# A nanobody against a Paracoccus TfoX N-terminal domain-containing protein

The target is a TfoX N-terminal domain-containing protein from Paracoccus.

Target sequence: MVRDPGLEQAIRDDLGDVPALSEKPMFGGLCFLSHGNMICAARQGGAMYRVGKPRYHDALALPGAAPMIHGGREKPGYVWLPDPQLSDDATRARLTGWALECVAALPPKE

Starting nanobody, numbered sequentially along the chain: QLQLQESGPGLVKPSETLSLTCTVSGGSISTRDSVWSWIRQPPGKGLEWIGHINYKGETEYNPSLENRVTISVDTSKNQFSLKLSSVTAADTAVYYCARTTEEILIMLIYDYRGQGTLVTVSS

Predicted complex (target, then binder):
Amino acid sequence: MVRDPGLEQAIRDDLGDVPALSEKPMFGGLCFLSHGNMICAARQGGAMYRVGKPRYHDALALPGAAPMIHGGREKPGYVWLPDPQLSDDATRARLTGWALECVAALPPKE
Amino acid sequence: QLQLQESGPGLVKPSETLSLTCTVSGGSISTRDSVWSWIRQPPGKGLEWIGHINYKGETEYNPSLENRVTISVDTSKNQFSLKLSSVTAADTAVYYCARTTEEILIMLIYDYRGQGTLVTVSS
């Protein structure tokens, strides 16, 4: 699997001051976590943001944002942003903020 | 430490069924929130998700393959298996078994995997 170091670095820069930030290299991609809860993940072709259900429709209205679809089923609360649109700093900032809001409300994972 | 190991024939004739088993050790296949996946990488290409079975026994398959794929679990042996019927040369790939969690399943990325096994479809 080919990782995208430039994309990963852009997301890393977006997450500079996040409490208990960690990265988890995985087969196929890279996850970014706060207190063990996934914020977002990058793989070839784009990134997914865990914005949560309250922000889901707001996130889908952003330019280029799309539902995450798996097995023909939409996963509410998870938004996909393809590579071309990931260069838009404003869109990434919005998704990042909503994802951090979502994760901050979760209990820490061990 | 959780470990996964693929086993099965490395050579399969066209039109036959590819059959692989993944043996899980260092943890239970019934672990809550675990999703047990089969993925493959054709030569020179990216990873392709084949399908998975979760800890509840529920399966999902890649729509492009679903007519030919069966994934099953044997909890008594701590194993899960792949059968891919009616193979052609296009099914030649390195096959991996892998584990992910319900939380990150949608990203098609995996926190544990086997070493992979090359399966060649050839006359």
């Amino acid at each position: 699997m080919v990782r995208d170091p430039g994309l990963e670095q852009a997301i890393r820069d977006d997450l500079g001051d996040v409490p208990a930030l960690s990265e988890k290299p995985m087969f196929g991609g890279l996850c970014f976590l706060s207190h063990g809860n996934m914020i977002c993940a990058a793989r070839q072709g784009g990134a997914m943001y865990r914005v949560g259900k309250p922000r889901y429709h707001d996130a889908l209205a952003l330019p280029g944002a799309a539902p995450m679809i798996h097995g023909g089923r939409e996963k509410p609360g998870y938004v996909w942003l393809p590579d071309p649109q990931l260069s838009d700093d404003a869109t990434r900032a919005r998704l990042t903020g909503w994802a951090l809001e979502c994760v901050a409300a979760l209990p820490p994972k061990e | 430490q959780l470990q996964l190991q693929e086993s099965g024939p490395g050579l399969v004739k066209p039109s036959e069924t590819l059959s692989l088993t993944c043996t899980v050790s260092g943890g239970s296949i019934s672990t809550r929130d675990s999703v047990w996946s089969w993925i493959r990488q054709p030569p020179g290409k990216g990873l392709e998700w084949i399908g998975h079975i979760n800890y509840k026994g529920e399966t999902e398959y890649n729509p492009s393959l679903e007519n030919r794929v069966t994934i099953s679990v044997d909890t008594s042996k701590n194993q899960f298996s792949l059968k891919l019927s009616s193979v052609t040369a296009a099914d030649t790939a390195v096959y991996y078994c892998a584990r992910t969690t319900e939380e990150i399943l949608i990203m098609l990325i995996y926190d544990y995997r086997g070493q992979g096994t090359l399966v060649t479809v050839s006359s």

All structures and binding effects here are computed predictions, not experimental measurements.

## CDR3 on the target's strands and loops

Problem: Do I to D at position 106 and M to I at position 107, both in CDR3, make the starting nanobody a weaker binder?

Solution: Yes, it is predicted to be weaker. In the parent, meaning the best design so far, I106 rests against target M68, H70 and K75. Binder M107 lies against target A41, R43, M48 and W80, with a backbone hydrogen bond to R43. The variant has no reliable pose. Adding charge and replacing a flexible side chain with a branched one could each spoil the packing, but their effects cannot be separated.

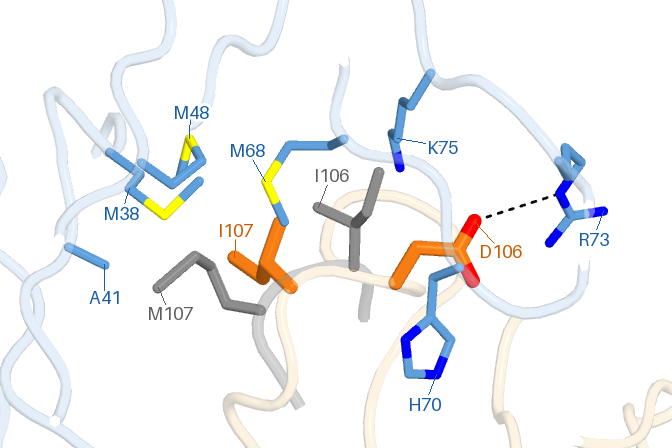
Positions 106 (I to D) and 107 (M to I) near target M48, M68 and H70, with old side chains gray, new ones orange and target residues blue. Dashes in these pictures mark polar contacts in a single prediction; the description keeps to bonds found in a majority of the models.

Problem: Does Y to I at position 110 in CDR3 weaken the interaction?

Solution: Yes, it weakens the modelled interaction. The parent's Y110 packs against target F27, and their backbones share a hydrogen bond. The variant cannot be placed with confidence, but a β-branched isoleucine may be a poor substitute for a flat ring.

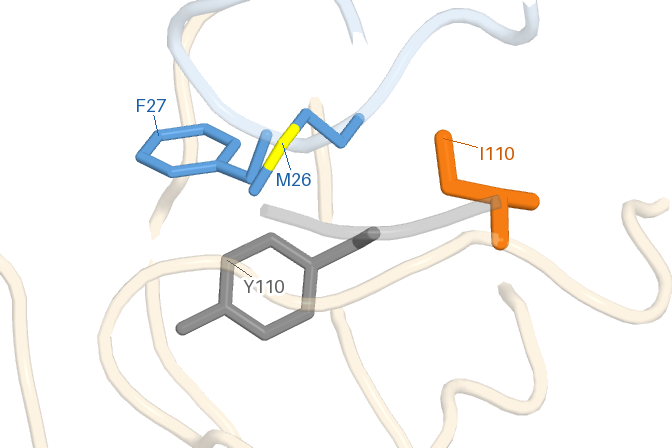
Y to I at position 110, beside target M26 and F27.

Problem: Suppose I to L at position 109 is introduced into CDR3. What happens to binding?

Solution: Little change is predicted, so the parent stays. Both side chains touch target M26 and G28, and leucine also reaches G29. The two hydrophobic isomers appear to cover this patch about equally well.

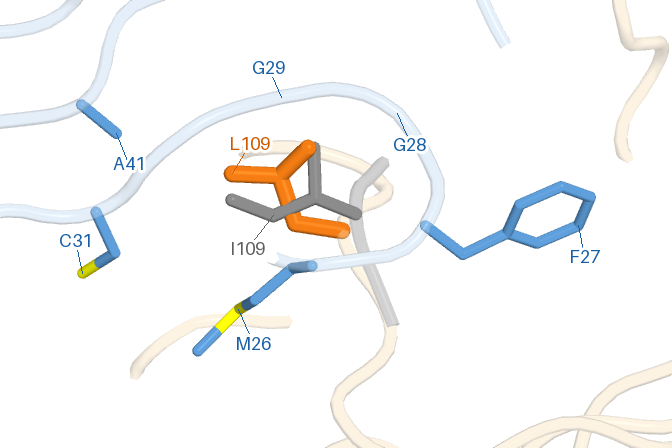
I to L at position 109, with target M26, G28 and G29.

Problem: How does the variant with Y to D at position 110 stack up against the parent?

Solution: It falls behind in predicted binding. No trustworthy pose emerges, but a short, charged aspartate probably offers target F27 little of the nonpolar surface that tyrosine supplies.

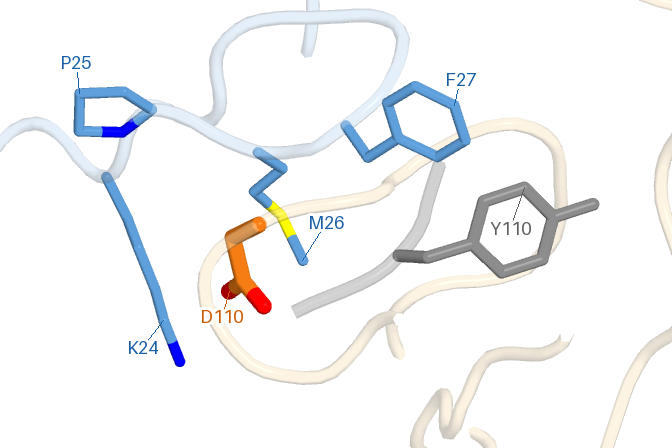
Y to D at position 110, laid onto the parent's pose near target K24, M26 and F27.

## CDR2 beside the target's H70 loop

Problem: Report the expected outcome of E to D at position 60 relative to the parent.

Solution: Binding is expected to be comparable, and the parent is kept. Binder E60 only grazes target H70 and G71, and the shorter aspartate grazes G71 alone. With the charge preserved, there seems little to lose at so marginal a contact.

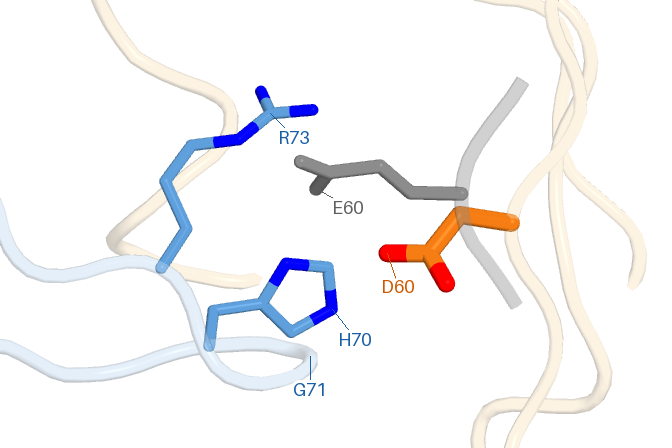
E to D at position 60, near target H70, G71 and R73.

## CDR3 along target K24 to G28

Problem: Does Y to L at position 110 make the nanobody a weaker binder?

Solution: Yes, predicted binding is weaker. The variant's placement is uncertain, so its contact with target F27 cannot be examined. Since leucine falls short as isoleucine does, hydrophobicity alone seems insufficient here.

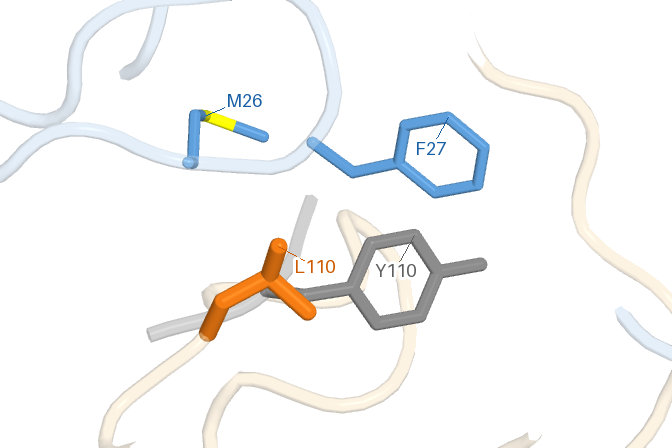
Y to L at position 110, beside target M26 and F27.

Problem: Do I to S at position 109 and Y to E at position 110 weaken the interaction?

Solution: Yes, the computed interaction weakens. The parent's two residues cover target M26, F27 and G28, while the variant finds no dependable pose. A small polar residue and an acid probably suit this nonpolar stretch poorly, though neither can be singled out.

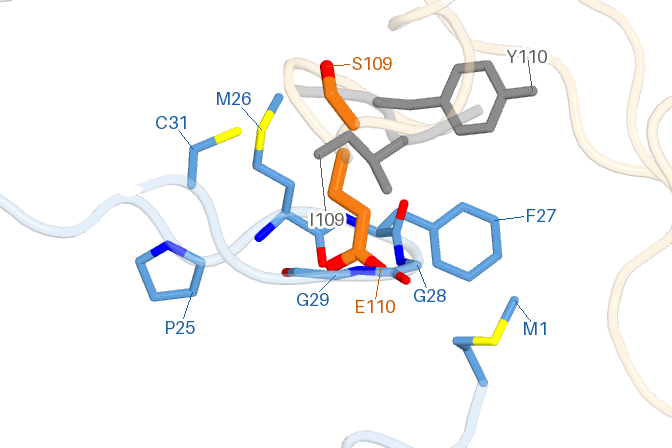
Positions 109 (I to S) and 110 (Y to E), laid onto the parent's pose near target M26, F27 and G28.

Problem: Suppose D to F at position 111 is introduced. What happens to binding?

Solution: It is predicted to weaken. The parent's D111 forms a salt bridge with target K24 and leans on M26. The variant's geometry is unresolved, but phenylalanine cannot form that charge pair, which may explain the loss.

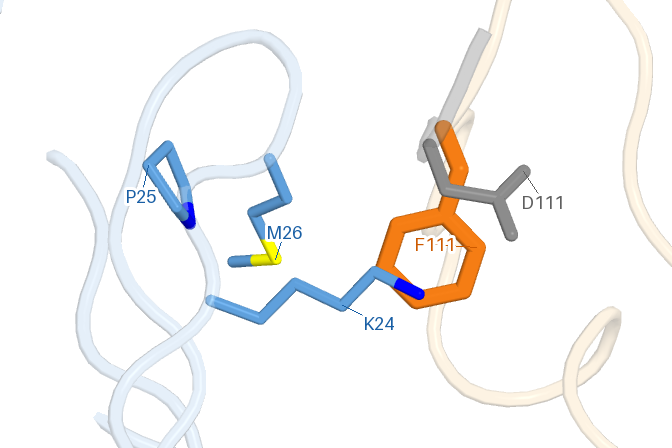
D to F at position 111, with target K24, P25 and M26.

## CDR3 between target M38 and the H70 loop

Problem: How does the variant with I to L at position 104 and L to Q at position 108 compare with the parent?

Solution: It is far ahead in predicted binding and becomes the new parent. Binder I104 touches target M26 and M38, whereas L104 touches M38 in this model. Binder L108 skims target F27 and H70, and Q108 skims only F27. Elsewhere, binder E60 gains a hydrogen bond to target H70, and binder E103 trades its salt bridge with target K109 for packing and a hydrogen bond with Y78. Leucine's shape may let CDR3 settle differently, and glutamine may suit a lightly engaged site, but neither mutation is tested alone.

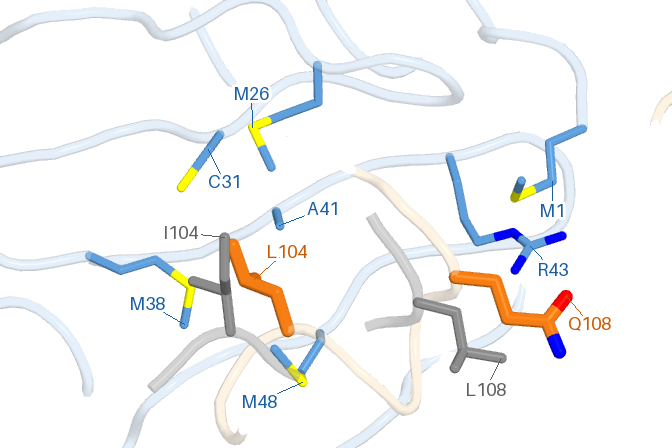
Positions 104 (I to L) and 108 (L to Q), with target M1, M26 and M38.

Problem: Report the expected outcome of I to L at position 106 relative to this parent.

Solution: Binding is expected to improve, and the mutation is carried forward. Both residues lie against target M68, I69 and H70, so the contacts do not explain the gain. Leucine's more distant branch point may simply fit this loop better.

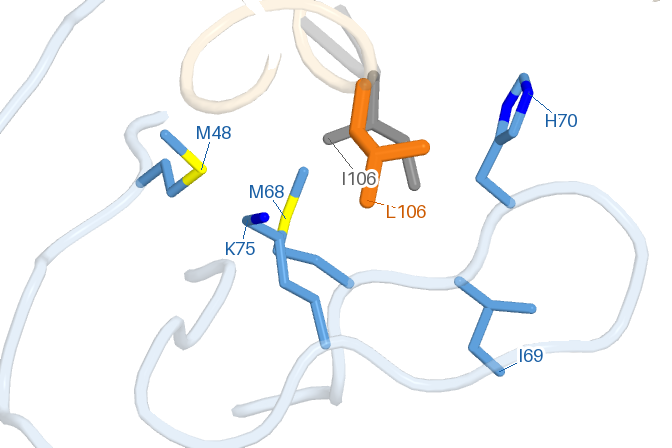
I to L at position 106, with target M68, I69 and H70.

Problem: Does L to W at position 104 make the nanobody a weaker binder?

Solution: Yes, it is predicted to be much weaker. In the current parent, L104 contacts target M26 and M38. Tryptophan keeps both and adds C31. Binder W49 also gains contact with target H70, while binder E103 regains target K109 but loses its packing and hydrogen bond with Y78. The bulky indole may push CDR3 out of a favorable seat, at a cost the new contacts do not repay.

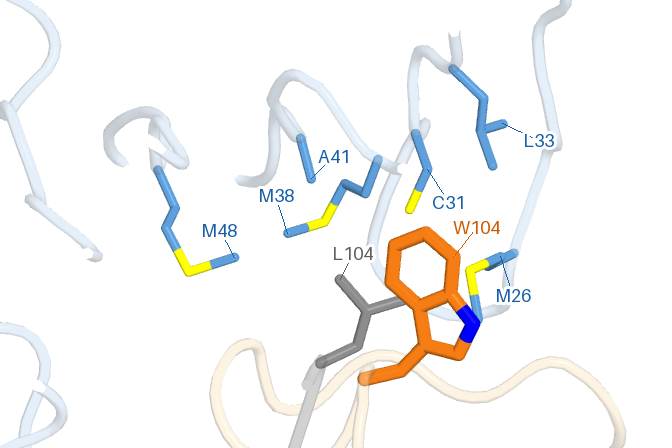
L to W at position 104, with target M26, C31 and M38.

Problem: Do L to K at position 104 and I to L at position 109 weaken the interaction?

Solution: Yes, the modelled interaction weakens greatly. Binder K104 retains target M26 but loses M38. Binder L109 keeps target M26 and G28 while exchanging R43 for G29, and the salt bridge from binder D111 to target K24 disappears. Because the mutation at 109 is neutral in the starting design, a charge among the target's methionines is the likelier cause, although this parent could respond differently.

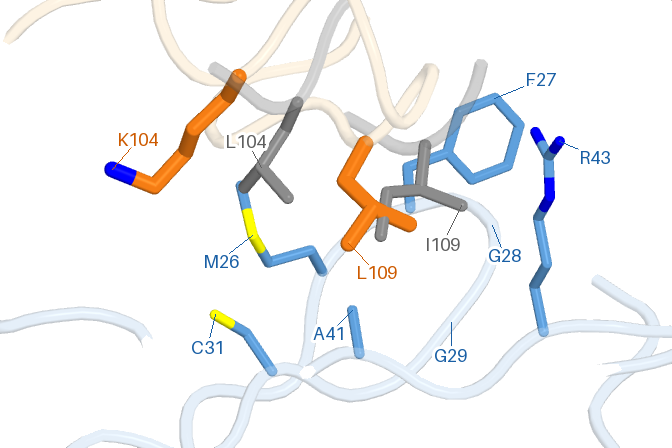
Positions 104 (L to K) and 109 (I to L), with target M26, G28, G29 and R43.

Problem: Suppose L to F at position 106 is introduced. What happens to binding?

Solution: It is predicted to improve, and this variant becomes the parent. Phenylalanine keeps target M68, I69 and H70 and extends to R73, E74 and K75. Binder W49 now meets target H70, and binder E60 forms a salt bridge with target R73. The broad ring appears to span both sides of the target loop, where leucine covers only one.

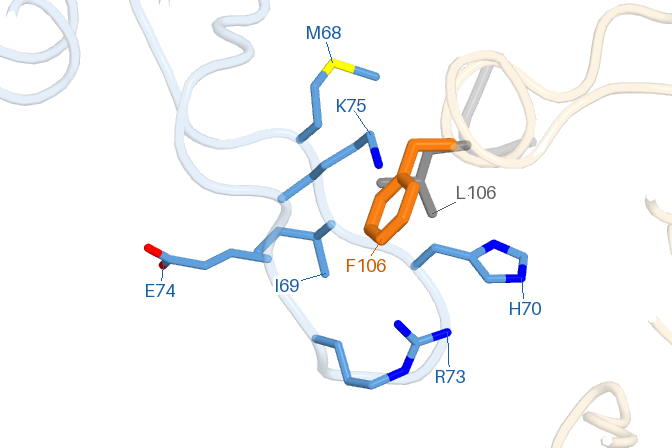
L to F at position 106, with target M68, H70, R73 and K75.

## The middle and flanks of CDR3

Problem: How does the variant with Q to S at position 108 and Y to E at position 112 stack up against the parent?

Solution: It trails in predicted binding. Binder Q108 brushes target M1 and H70, and serine reaches only M1. Binder Y112 brushes target F27, while glutamate makes no lasting contact. Elsewhere, binder R99 comes close to the like charge of target K24, binder E102 loses its backbone hydrogen bond to target K75, and binder F106 loses target R73. The cost may therefore be indirect, and it cannot be assigned to either mutation.

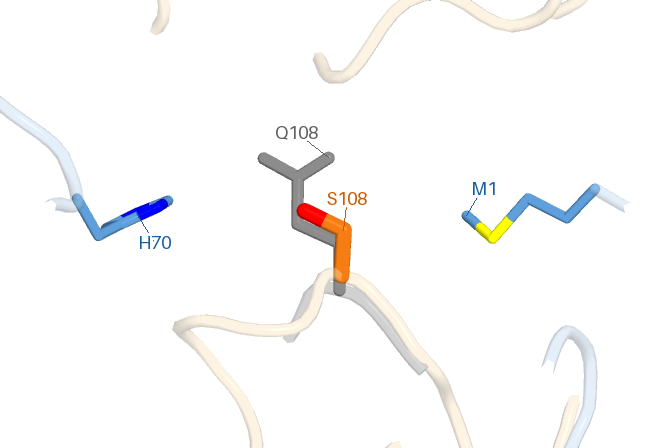
Q to S at position 108, near target M1 and H70.

Problem: Report the expected outcome of T to D at position 101 together with F to L at position 106.

Solution: Binding is expected to be severely impaired relative to the parent. Leucine gives up the ring's contacts with target R73, E74 and K75, though binder E103 gains a backbone hydrogen bond to K75. Undoing the earlier gain at 106 probably accounts for part of the drop. Aspartate at 101 may add to it, but neither residue there holds a target contact that would explain how.

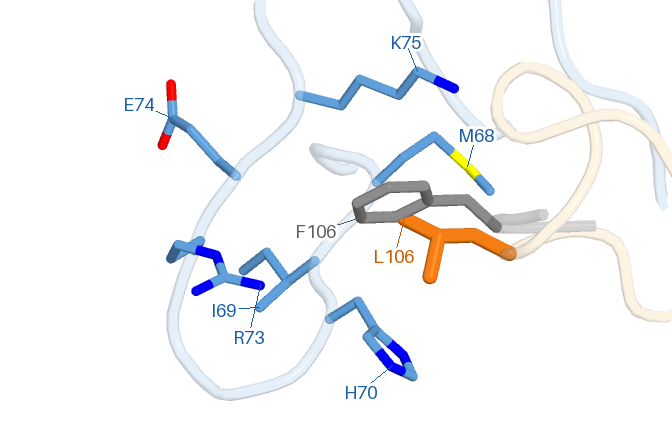
F to L at position 106, with target H70, R73, E74 and K75.

Problem: Does D to L at position 111 make the nanobody a weaker binder?

Solution: Yes, computed binding is far weaker. Leucine sits against target K24 and M26 but cannot make aspartate's salt bridge to K24. The backbone hydrogen bond between binder E102 and target K75 also goes. As the two side chains have similar shapes, the missing charge is the likely cause.

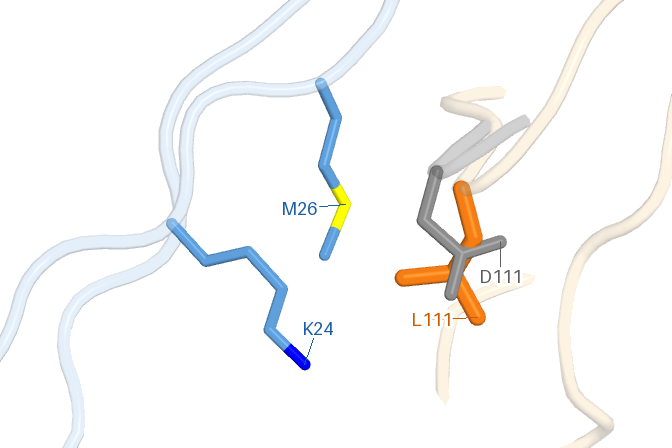
D to L at position 111, beside target K24 and M26.

Problem: Do F to L at position 106 and D to R at position 111 weaken the interaction?

Solution: Yes, the predicted interaction weakens sharply. Without a credible pose, the explanation rests on the parent's contacts. Leucine probably covers less of the target's H70 loop, and arginine would put a positive charge beside target K24 in place of a salt bridge. Each mutation's share is unknown.

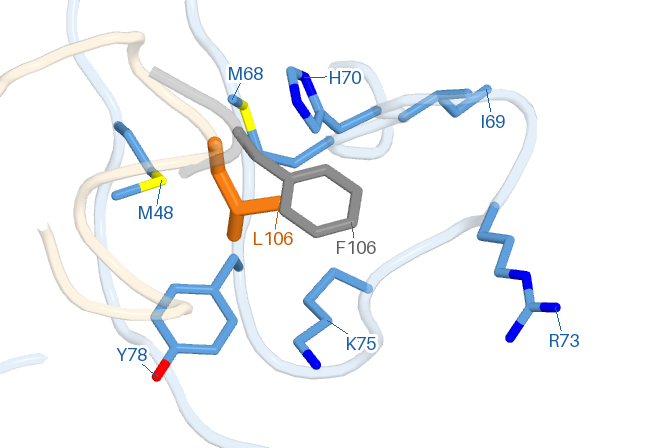
F to L at position 106, with target M68, H70, R73 and K75.

Problem: Suppose Y to F at position 110 is introduced. What happens to binding?

Solution: It is predicted to weaken, so tyrosine stays. In this parent, Y110 holds target F27 through a hydrogen bond between their backbones. Phenylalanine keeps that bond and adds packing against F27, but binder E102 loses its backbone hydrogen bond to target K75. The hydroxyl seems to matter, although the local contacts do not show why.

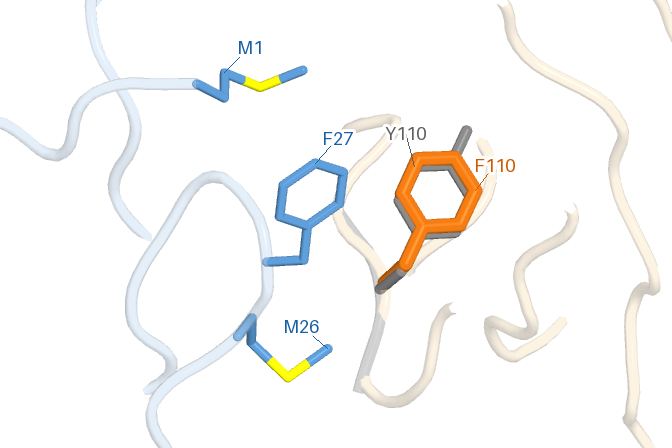
Y to F at position 110, with target M1, M26 and F27.

## The whole interface

The best design carries I to L at position 104, I to F at position 106 and L to Q at position 108. Its predicted binding is far better than the starting nanobody's, and its interface is modelled with moderate confidence.

Best design: QLQLQESGPGLVKPSETLSLTCTVSGGSISTRDSVWSWIRQPPGKGLEWIGHINYKGETEYNPSLENRVTISVDTSKNQFSLKLSSVTAADTAVYYCARTTEELLFMQIYDYRGQGTLVTVSS

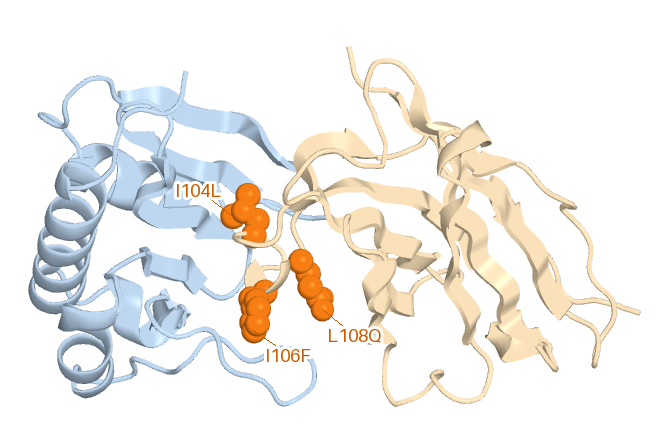
The whole complex, with the target pale blue, the binder pale orange and side chains that differ from the start as orange spheres.

The predictions favor a CDR3 that lays well-fitted nonpolar side chains on this methionine-rich target. Leucine at 104, introduced together with glutamine at 108, sits on target M26 and M38. Phenylalanine at 106 outperforms leucine, which outperforms isoleucine, along the target loop from M68 to K75. Binder M107 reaches target A41, R43, M48 and W80, though it is never varied alone. At 109, isoleucine and leucine serve about equally in the starting design.

Polar contacts frame this core. The models favor aspartate at 111 opposite target K24, and tyrosine at 110, whose backbone pairs with target F27, over every replacement tried. The best design also links binder E103 to target R50 and Y78, binder E102 to target K75, and binder E60 to target R73.

The predictions argue against tryptophan at 104, against removing or reversing the charge at 111 and, on the evidence of paired mutations, against charges at 104 or 106. They also suggest caution with new acids at 101 and 112, even though these positions make little or no contact with the target.